# Designing a nanobody against an Anaerobacillus FeS cluster biogenesis domain-containing protein

Target sequence: MVFEISQSAAEFYKNEFVLGNNEAVRLFVRGAEGFFIGVEKDLLEKESHIIEKNGVKFFITENDQWHFEGKTLDFDPKTESMILS

Starting nanobody, numbered sequentially along its chain: EVQLVESGGGLVQPGGSLRLSCAASGFTISDYGMAWFRQAPGKEREGVSGIQWRVRLIYYADSVKGRFTISSDNAKNTVYLQMNSLRPEDTAVYYCARIDLGKDYRDRGRDKYYWGKGTLVTVSS

The predicted pose of the binder on its target:
């Protein structure tokens, strides 16, 4: 699967989460229509798509990968918000 | 009591702009997912835009990207939808929603929605 996380997005979540051993930042789909995505620390699932950026591990489980395919998660400093595009 | 009150709807010509407001009470908007949905006559309600302030996530439906902007004023406990370059197909009742984002994200449909009463937007010549 092709999915990118920018340096700035990874840096934001590095500062937001305190990750213990075996923890990573999970990206997932919320709602039946996939309207919202979620970001939360969780136990790393090794059978997932794993991205390491800026010293932070991110993962997307198989059931959620369809929503992220071909996209980039980036932090916009002007609006101080994440953009998934 | 959770309340969401939308305002700012009205009649506008194509190419015009409107700003919708959603005044929230009974909870702090930055603690939840907040979103705008719309429903045109004879169609299913659809998501327009959403915001999760604590994780800095903003979402737009493809049909409104570049034209609509969601924002919040946490001090006023209010969410906004700035709608620019309006088209006739944007005509709908617009609803503000609070979304209680469930912990069990593997079980889709577990999110709980609280809905406002809606505000009508009509885009017509």
């Amino acid at each position: 699967m092709v999915f990118e996380i920018s340096q700035s997005a990874a840096e934001f979540y590095k500062n937001e989460f305190v990750l213990g051993n075996n923890e990573a930042v999970r990206l997932f789909v919320r709602g039946a229509e996939g309207f919202f995505i979620g970001v939360e620390k969780d136990l790393l699932e090794k059978e997932s798509h794993i991205i390491e950026k800026n010293g932070v591990k991110f993962f997307i489980t198989e059931n959620d990968q369809w929503h992220f395919e071909g996209k980039t998660l980036d932090f916009d400093p002007k609006t101080e918000s994440m953009i998934l595009s | 009591e959770v309340q969401l009150v939308e305002s700012g709807g009205g009649l506008v010509q194509p190419g015009g702009s409107l700003r919708l407001s959603c005044a929230a009470s009974g909870f702090t908007i930055s603690d939840y997912g907040m979103a705008w949905f719309r429903q045109a006559p004879g169609k299913e309600r659809e998501g327009v835009s959403g915001i999760q302030w604590r994780v800095r996530l903003i979402y737009y439906a493809d049909s409104v990207k570049g034209r609509f902007t969601i924002s919040s004023d946490n001090a006023k406990n209010t969410v906004y939808l700035q709608m620019n370059s309006l088209r006739p197909e944007d005509t709908a009742v617009y609803y503000c929603a609070r979304i209680d984002l469930g912990k069990d994200y593997r079980d889709r449909g577990r999110d709980k929605y609280y809905w406002g009463k809606g505000t009508l937007v009509t885009v017509s010549s």

All structures and outcomes here come from computation, and no affinity has been measured.

## Variant 1: L57R and L101R

Problem: Binder L57 in CDR2 rests on target I37 and M82, while L101 in CDR3 lies against target R30. What happens when both become arginine?

Solution: Predicted affinity decreases, and the starting design stays. No reliable binding arrangement emerges. Plausibly, one arginine brings charge into a hydrophobic patch and the other repels target R30.

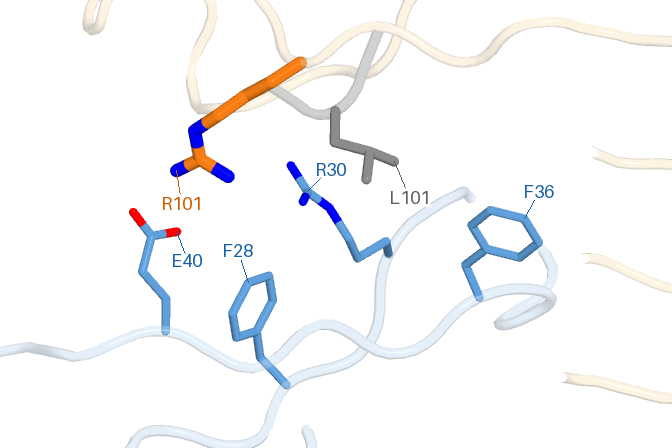
L101R near target F28, R30 and F36, overlaid on the earlier design's pose, with old side chains gray, new ones orange and target residues blue. Throughout, dashed lines are the polar contacts of just the one model drawn; only those that persist from model to model count as bonds in the text.

## Variant 2: Q52L, I99L and L101I

Problem: Binder Q52 in CDR2 touches target F36 and hydrogen-bonds to the target I37 backbone. In CDR3, I99 meets target F36 and L101 meets target R30. How do leucine, leucine and isoleucine compare?

Solution: This is a predicted gain, and all three replacements carry forward. L52 gives up the hydrogen bond but keeps F36, L99 adds target G31, and I101 stays on R30. Binder Y113 also reaches target A32 and F36, so broader nonpolar contact may outweigh the lost bond.

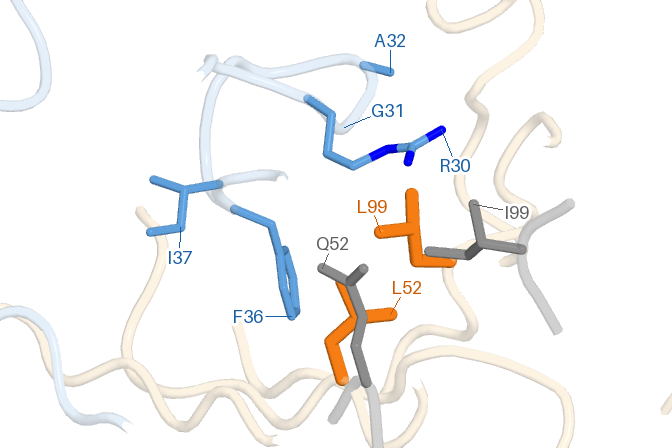
Q52L and I99L beside target G31, F36 and I37.

## Variant 3: L52I and D111I

Problem: Binder L52 contacts target F36. D111 in CDR3 forms a salt bridge with target R30 and a hydrogen bond to the target G31 backbone. Does isoleucine suit these positions?

Solution: The variant is predicted to bind worse and is set aside. Its placement is uncertain. Isoleucine can make neither of aspartate's polar bonds, though the altered branching at 52 could also matter.

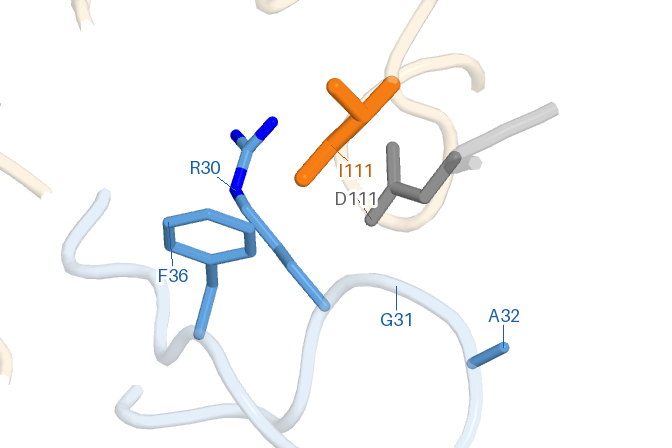
D111I beside target R30 and G31.

## Variant 4: M34D, V55G and Y113V

Problem: Binder M34 in CDR1 grazes target F36, and V55 in CDR2 brushes target Y13, I37 and V39. Y113 in CDR3 covers target A32 and F36. What follows from shrinking all three?

Solution: The modelled interaction gets stronger, making this the best design so far. D34 remains peripheral, V113 keeps A32, and the G55 backbone hydrogen-bonds to Y13. Binder Y32 gains contact with target G38 and a bond to the target V39 backbone, while L52 leaves F36. Less bulk may let the nanobody settle differently.

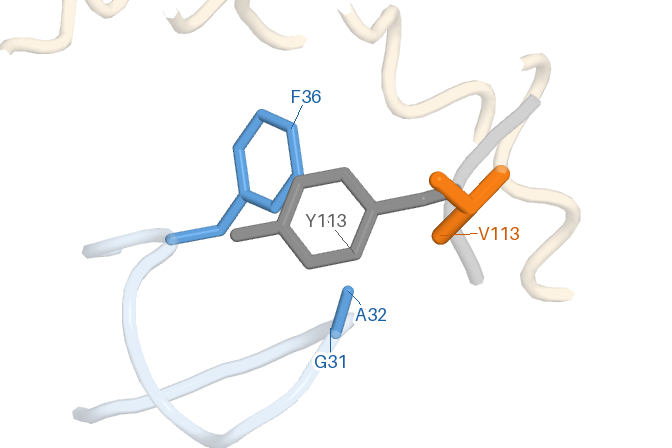
Y113V near target A32 and F36, with the old binder overlaid on the new pose.

## Variant 5: D34M, L99F and I101Y

Problem: Binder D34 scarcely reaches target F36, L99 sits against target R30 and F36, and I101 also meets R30. How does restoring methionine and adding two aromatic rings work out?

Solution: Predicted affinity is far lower, so variant 4 remains the best design so far. The complex has no dependable geometry. Earlier designs accommodate M34, which suggests crowding by the rings near R30.

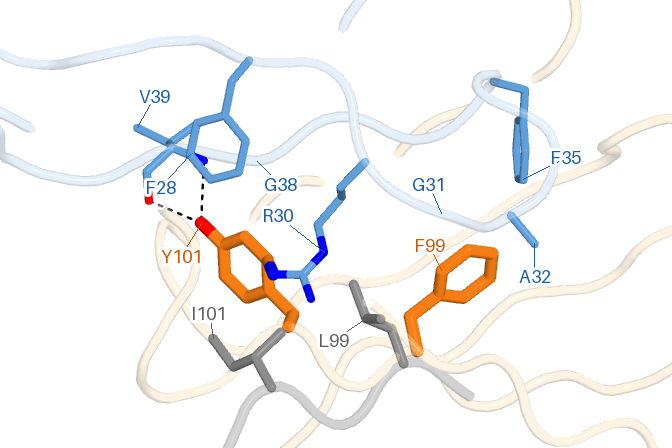
L99F and I101Y near target F28, R30 and G31.

## Variant 6: R54L and G55W

Problem: In the binder's CDR2, R54 forms a salt bridge with target E40, and the G55 backbone bonds to target Y13. What do leucine and tryptophan do here?

Solution: The pair brings a predicted loss and is dropped. W55 spreads over target F12, Y13, E16, F17 and V39, but L54 makes no lasting contact. The added surface apparently cannot repay the lost salt bridge and backbone bond.

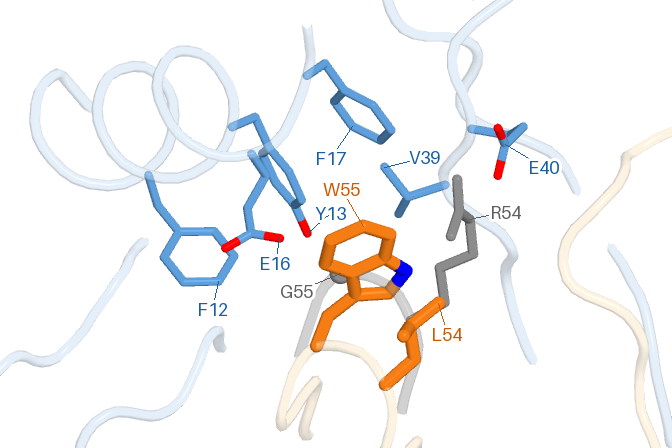
R54L and G55W near target Y13, F17 and E40.

## Variant 7: Y32H and I101L

Problem: Binder Y32 in CDR1 lies on target G38 and bonds to the target V39 backbone, while I101 touches target R30. What is the effect of histidine and leucine?

Solution: Predicted affinity decreases, and neither replacement is kept. L101 still meets R30, but H32 loses steady contact, perhaps because it is too short. A salt bridge between binder D62 and target K71 also disappears.

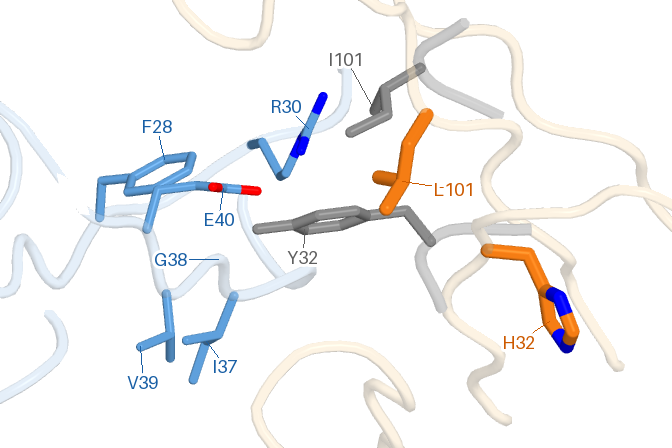
Y32H and I101L near target R30, G38 and V39.

## Variant 8: L52Q, G55I and V113D

Problem: Binder L52 now rests on target G38 and V39, G55 bonds to target Y13, and V113 touches target A32. How do glutamine, isoleucine and aspartate fare together?

Solution: The modelled interaction gets much weaker, leaving variant 4 in place. Q52 regains its starting contacts, but I55 lacks the Y13 bond, D113 only skims A32, and binder Y32 loses its hold. Bulk at 55 or charge beside nonpolar A32 could be responsible.

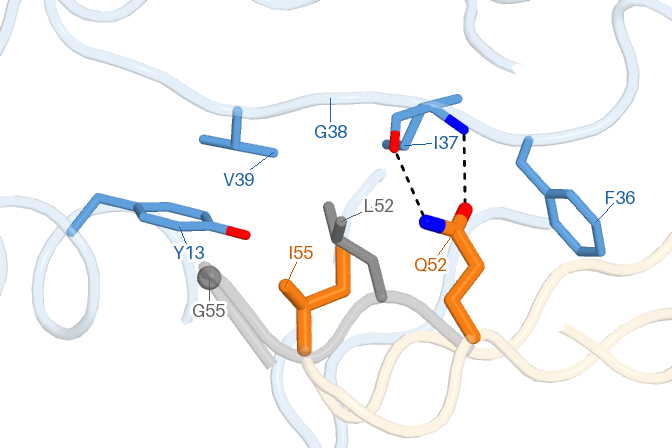
L52Q and G55I near target Y13, F36 and I37.

## Variant 9: L57F and L99N

Problem: Binder L57 nestles against target I37, M82 and I83, and L99 against target R30 and F36. What if one becomes aromatic and the other polar?

Solution: This variant is predicted to bind far worse and is discarded. It has no well-defined position on the target. Phenylalanine may fit the leucine site poorly, while asparagine offers little nonpolar surface to F36.

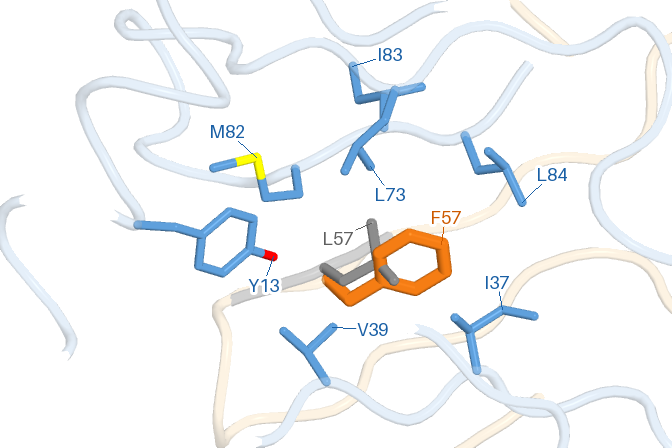
L57F near target I37, M82 and I83.

## Variant 10: A35V, Y105N and D111W

Problem: Binder A35 in CDR1 touches target F35 and F36. In CDR3, Y105 contacts target E40 and bonds through its backbone to target R30, which also pairs with D111. What comes of valine, asparagine and tryptophan?

Solution: The result is a large predicted loss, so variant 4 stands. No trustworthy pose is found. Crowding at 35 or 111 and removal of the tyrosine ring are all possible causes.

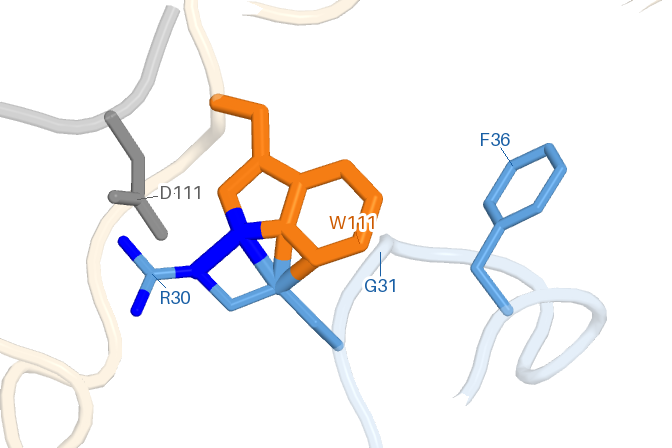
D111W near target R30, G31 and F36.

## Variant 11: L52Q and R110G

Problem: Binder L52 contacts target G38 and V39, whereas R110 in CDR3 has no consistent partner. What do glutamine and glycine change?

Solution: Predicted affinity increases, and this becomes the best design so far. Q52 touches G38 and G110 remains free. Binder F37 and Y105 gain target E33 and R26, respectively, while Y32 loses its contacts. These shifts do not clearly explain the result, but they come with the same L52Q as variant 8, showing that a group's outcome need not reflect each member.

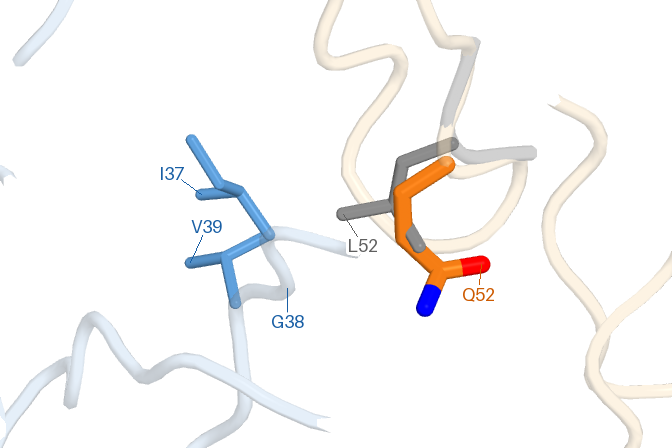
L52Q beside target I37, G38 and V39.

## Variant 12: G33D, D34E and G55R

Problem: Binder G33 and D34 in CDR1 make only glancing contact with target F36, and G55 bonds to target Y13. How do these three charged replacements perform?

Solution: Predicted affinity is lower, and variant 11 is retained. D33 forms a salt bridge with target R30, E34 has no stable contact, and R55 keeps the Y13 bond while pairing with target E16 and E40. However, binder A35 leaves target F35. Exposed salt bridges compete with water and may not offset disturbed packing.

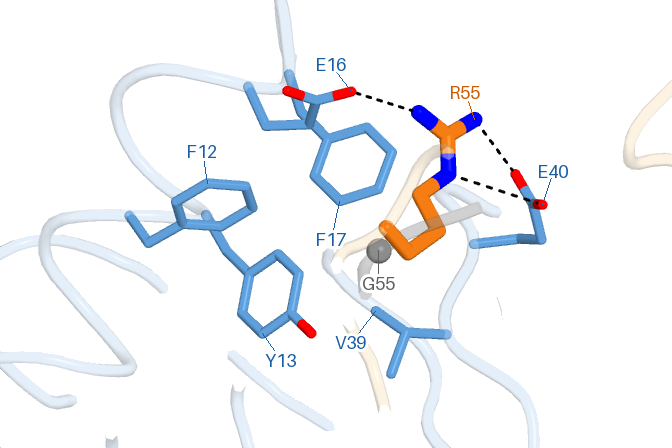
G55R near target Y13, E16 and E40.

## Variant 13: R56T and L57W

Problem: Binder R56 in CDR2 touches target F12, hydrogen-bonds to target S81 and pairs backbones with target M82. L57 contacts target I37, G38 and M82. What happens with threonine and tryptophan?

Solution: The modelled interaction gets weaker, so both are left behind. T56 keeps only the backbone bond. W57 bonds to target Y13 and touches target I37, V39, L73, M82 and L84. Losing F12 and S81, or making room for the large ring, may cost more than these contacts return.

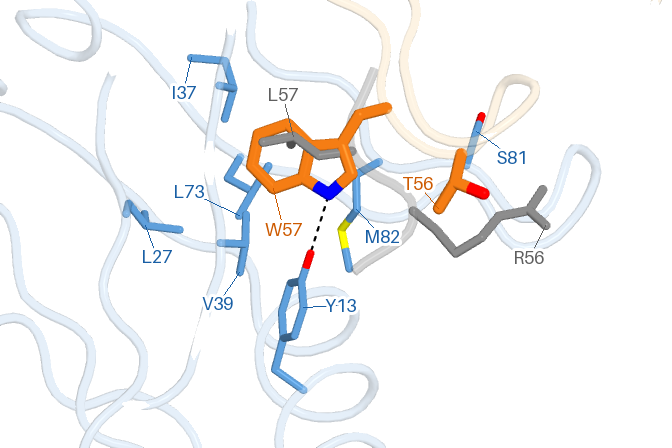
R56T and L57W near target Y13, I37, S81 and M82.

## Variant 14: Q52K and R54W

Problem: Binder Q52 touches target G38, while R54 lies on target F17 and forms a salt bridge with target E40. How do lysine and tryptophan compare?

Solution: Predicted affinity decreases sharply, and variant 11 stays. K52 still meets G38, but W54 only brushes target V39, and binder R56 and Y59 lose target F12 and F36, respectively. As in variant 6, removing the E40 salt bridge is a likely contributor.

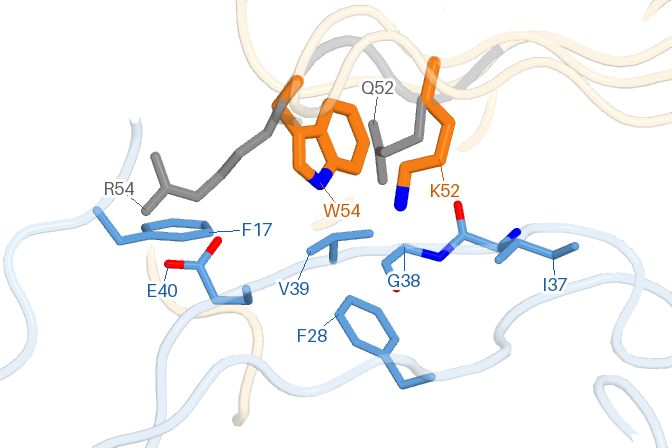
Q52K and R54W near target F17, G38 and E40.

## Variant 15: G55V and L99I

Problem: Binder G55 bonds through its backbone to target Y13, and L99 contacts target R30 and F36. What does restoring both starting residues do?

Solution: The variant is predicted to bind better and becomes the best design so far. V55 keeps the Y13 bond and adds target V39, I99 retains both partners, and binder I101 gains R30. Valine seems to supply modest packing without disturbing the backbone. Both replacements reverse parts of earlier gains, suggesting that their value depends on the surrounding sequence.

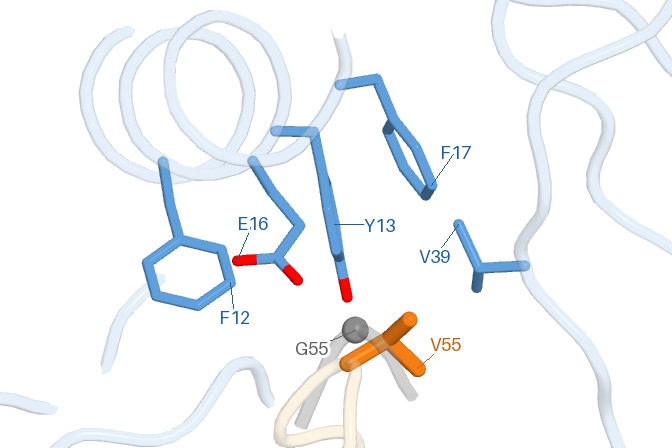
G55V beside target Y13 and V39.

## Variant 16: R56H, I101V and D111N

Problem: Binder R56 touches target F12 and S81, forms a salt bridge with target E80 and pairs backbones with target M82. I101 meets target R30, while D111 bonds to R30 and the target G31 backbone. What follows from histidine, valine and asparagine?

Solution: Predicted affinity is higher, and all three are kept. H56 preserves the F12 contact and M82 bond, V101 and N111 lie against R30, and binder framework residue Y60 gains target I83. Two salt bridges vanish, so snug packing may matter more here than charge, though no single replacement can be credited.

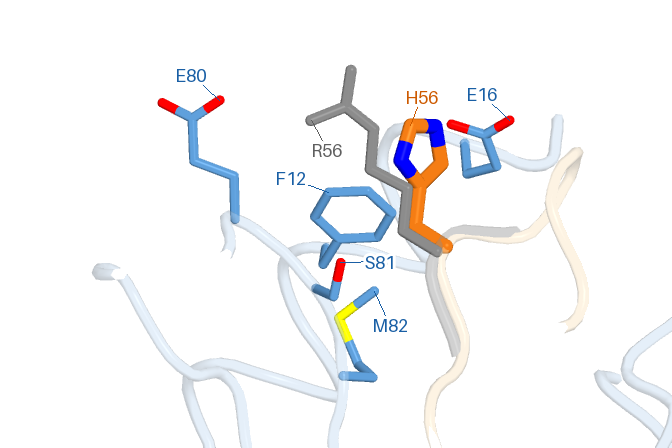
R56H near target F12, E80 and M82.

## What the target wants from a binder

Variant 16 is the best design overall and is predicted to bind far better than the start, with a confidently modelled interface. It carries M34D, R56H, L101V, R110G, D111N and Y113V.

Final sequence: EVQLVESGGGLVQPGGSLRLSCAASGFTISDYGDAWFRQAPGKEREGVSGIQWRVHLIYYADSVKGRFTISSDNAKNTVYLQMNSLRPEDTAVYYCARIDVGKDYRDRGGNKVYWGKGTLVTVSS

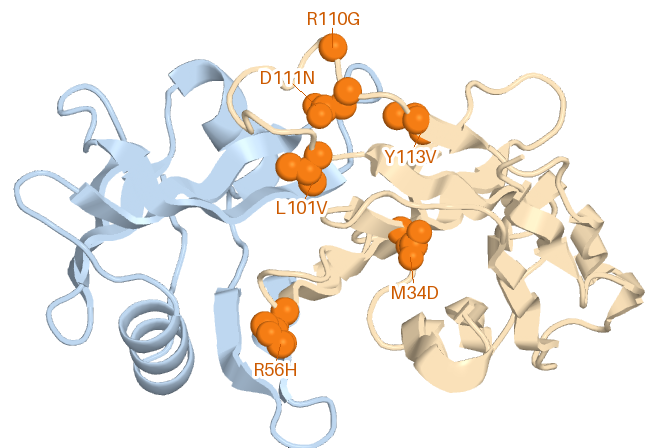
The final complex, with the target pale blue, the binder pale orange and side chains that differ from the start as orange spheres.

The predictions favor a CDR2 that runs alongside the target's strand, with binder H56, I58 and Y60 making backbone bonds to target M82 and L84. Around that pairing, they favor arginine at binder 54 for target E40, a small residue at 55 that allows the backbone bond to target Y13, a side chain at 56 that reaches target F12, and leucine at 57 for target I37 and M82.

Target F35 and F36 form an aromatic patch covered by binder A35, F37 and Y59, with I99 and V113 also on F36. Near target R30, the predictions favor medium or small aliphatic residues at binder 99 and 101, and a compact polar one at 111, where charge appears optional. Binder D62 and R106 add salt bridges to target K71 and to target D42 and E45, respectively.

The predictions disfavor bulky replacements at binder 55, 57, 99 and 101, hydrophobic ones at 54 and 111, and extra contacts that disturb existing packing. Because every variant combines replacements, these preferences remain inferences.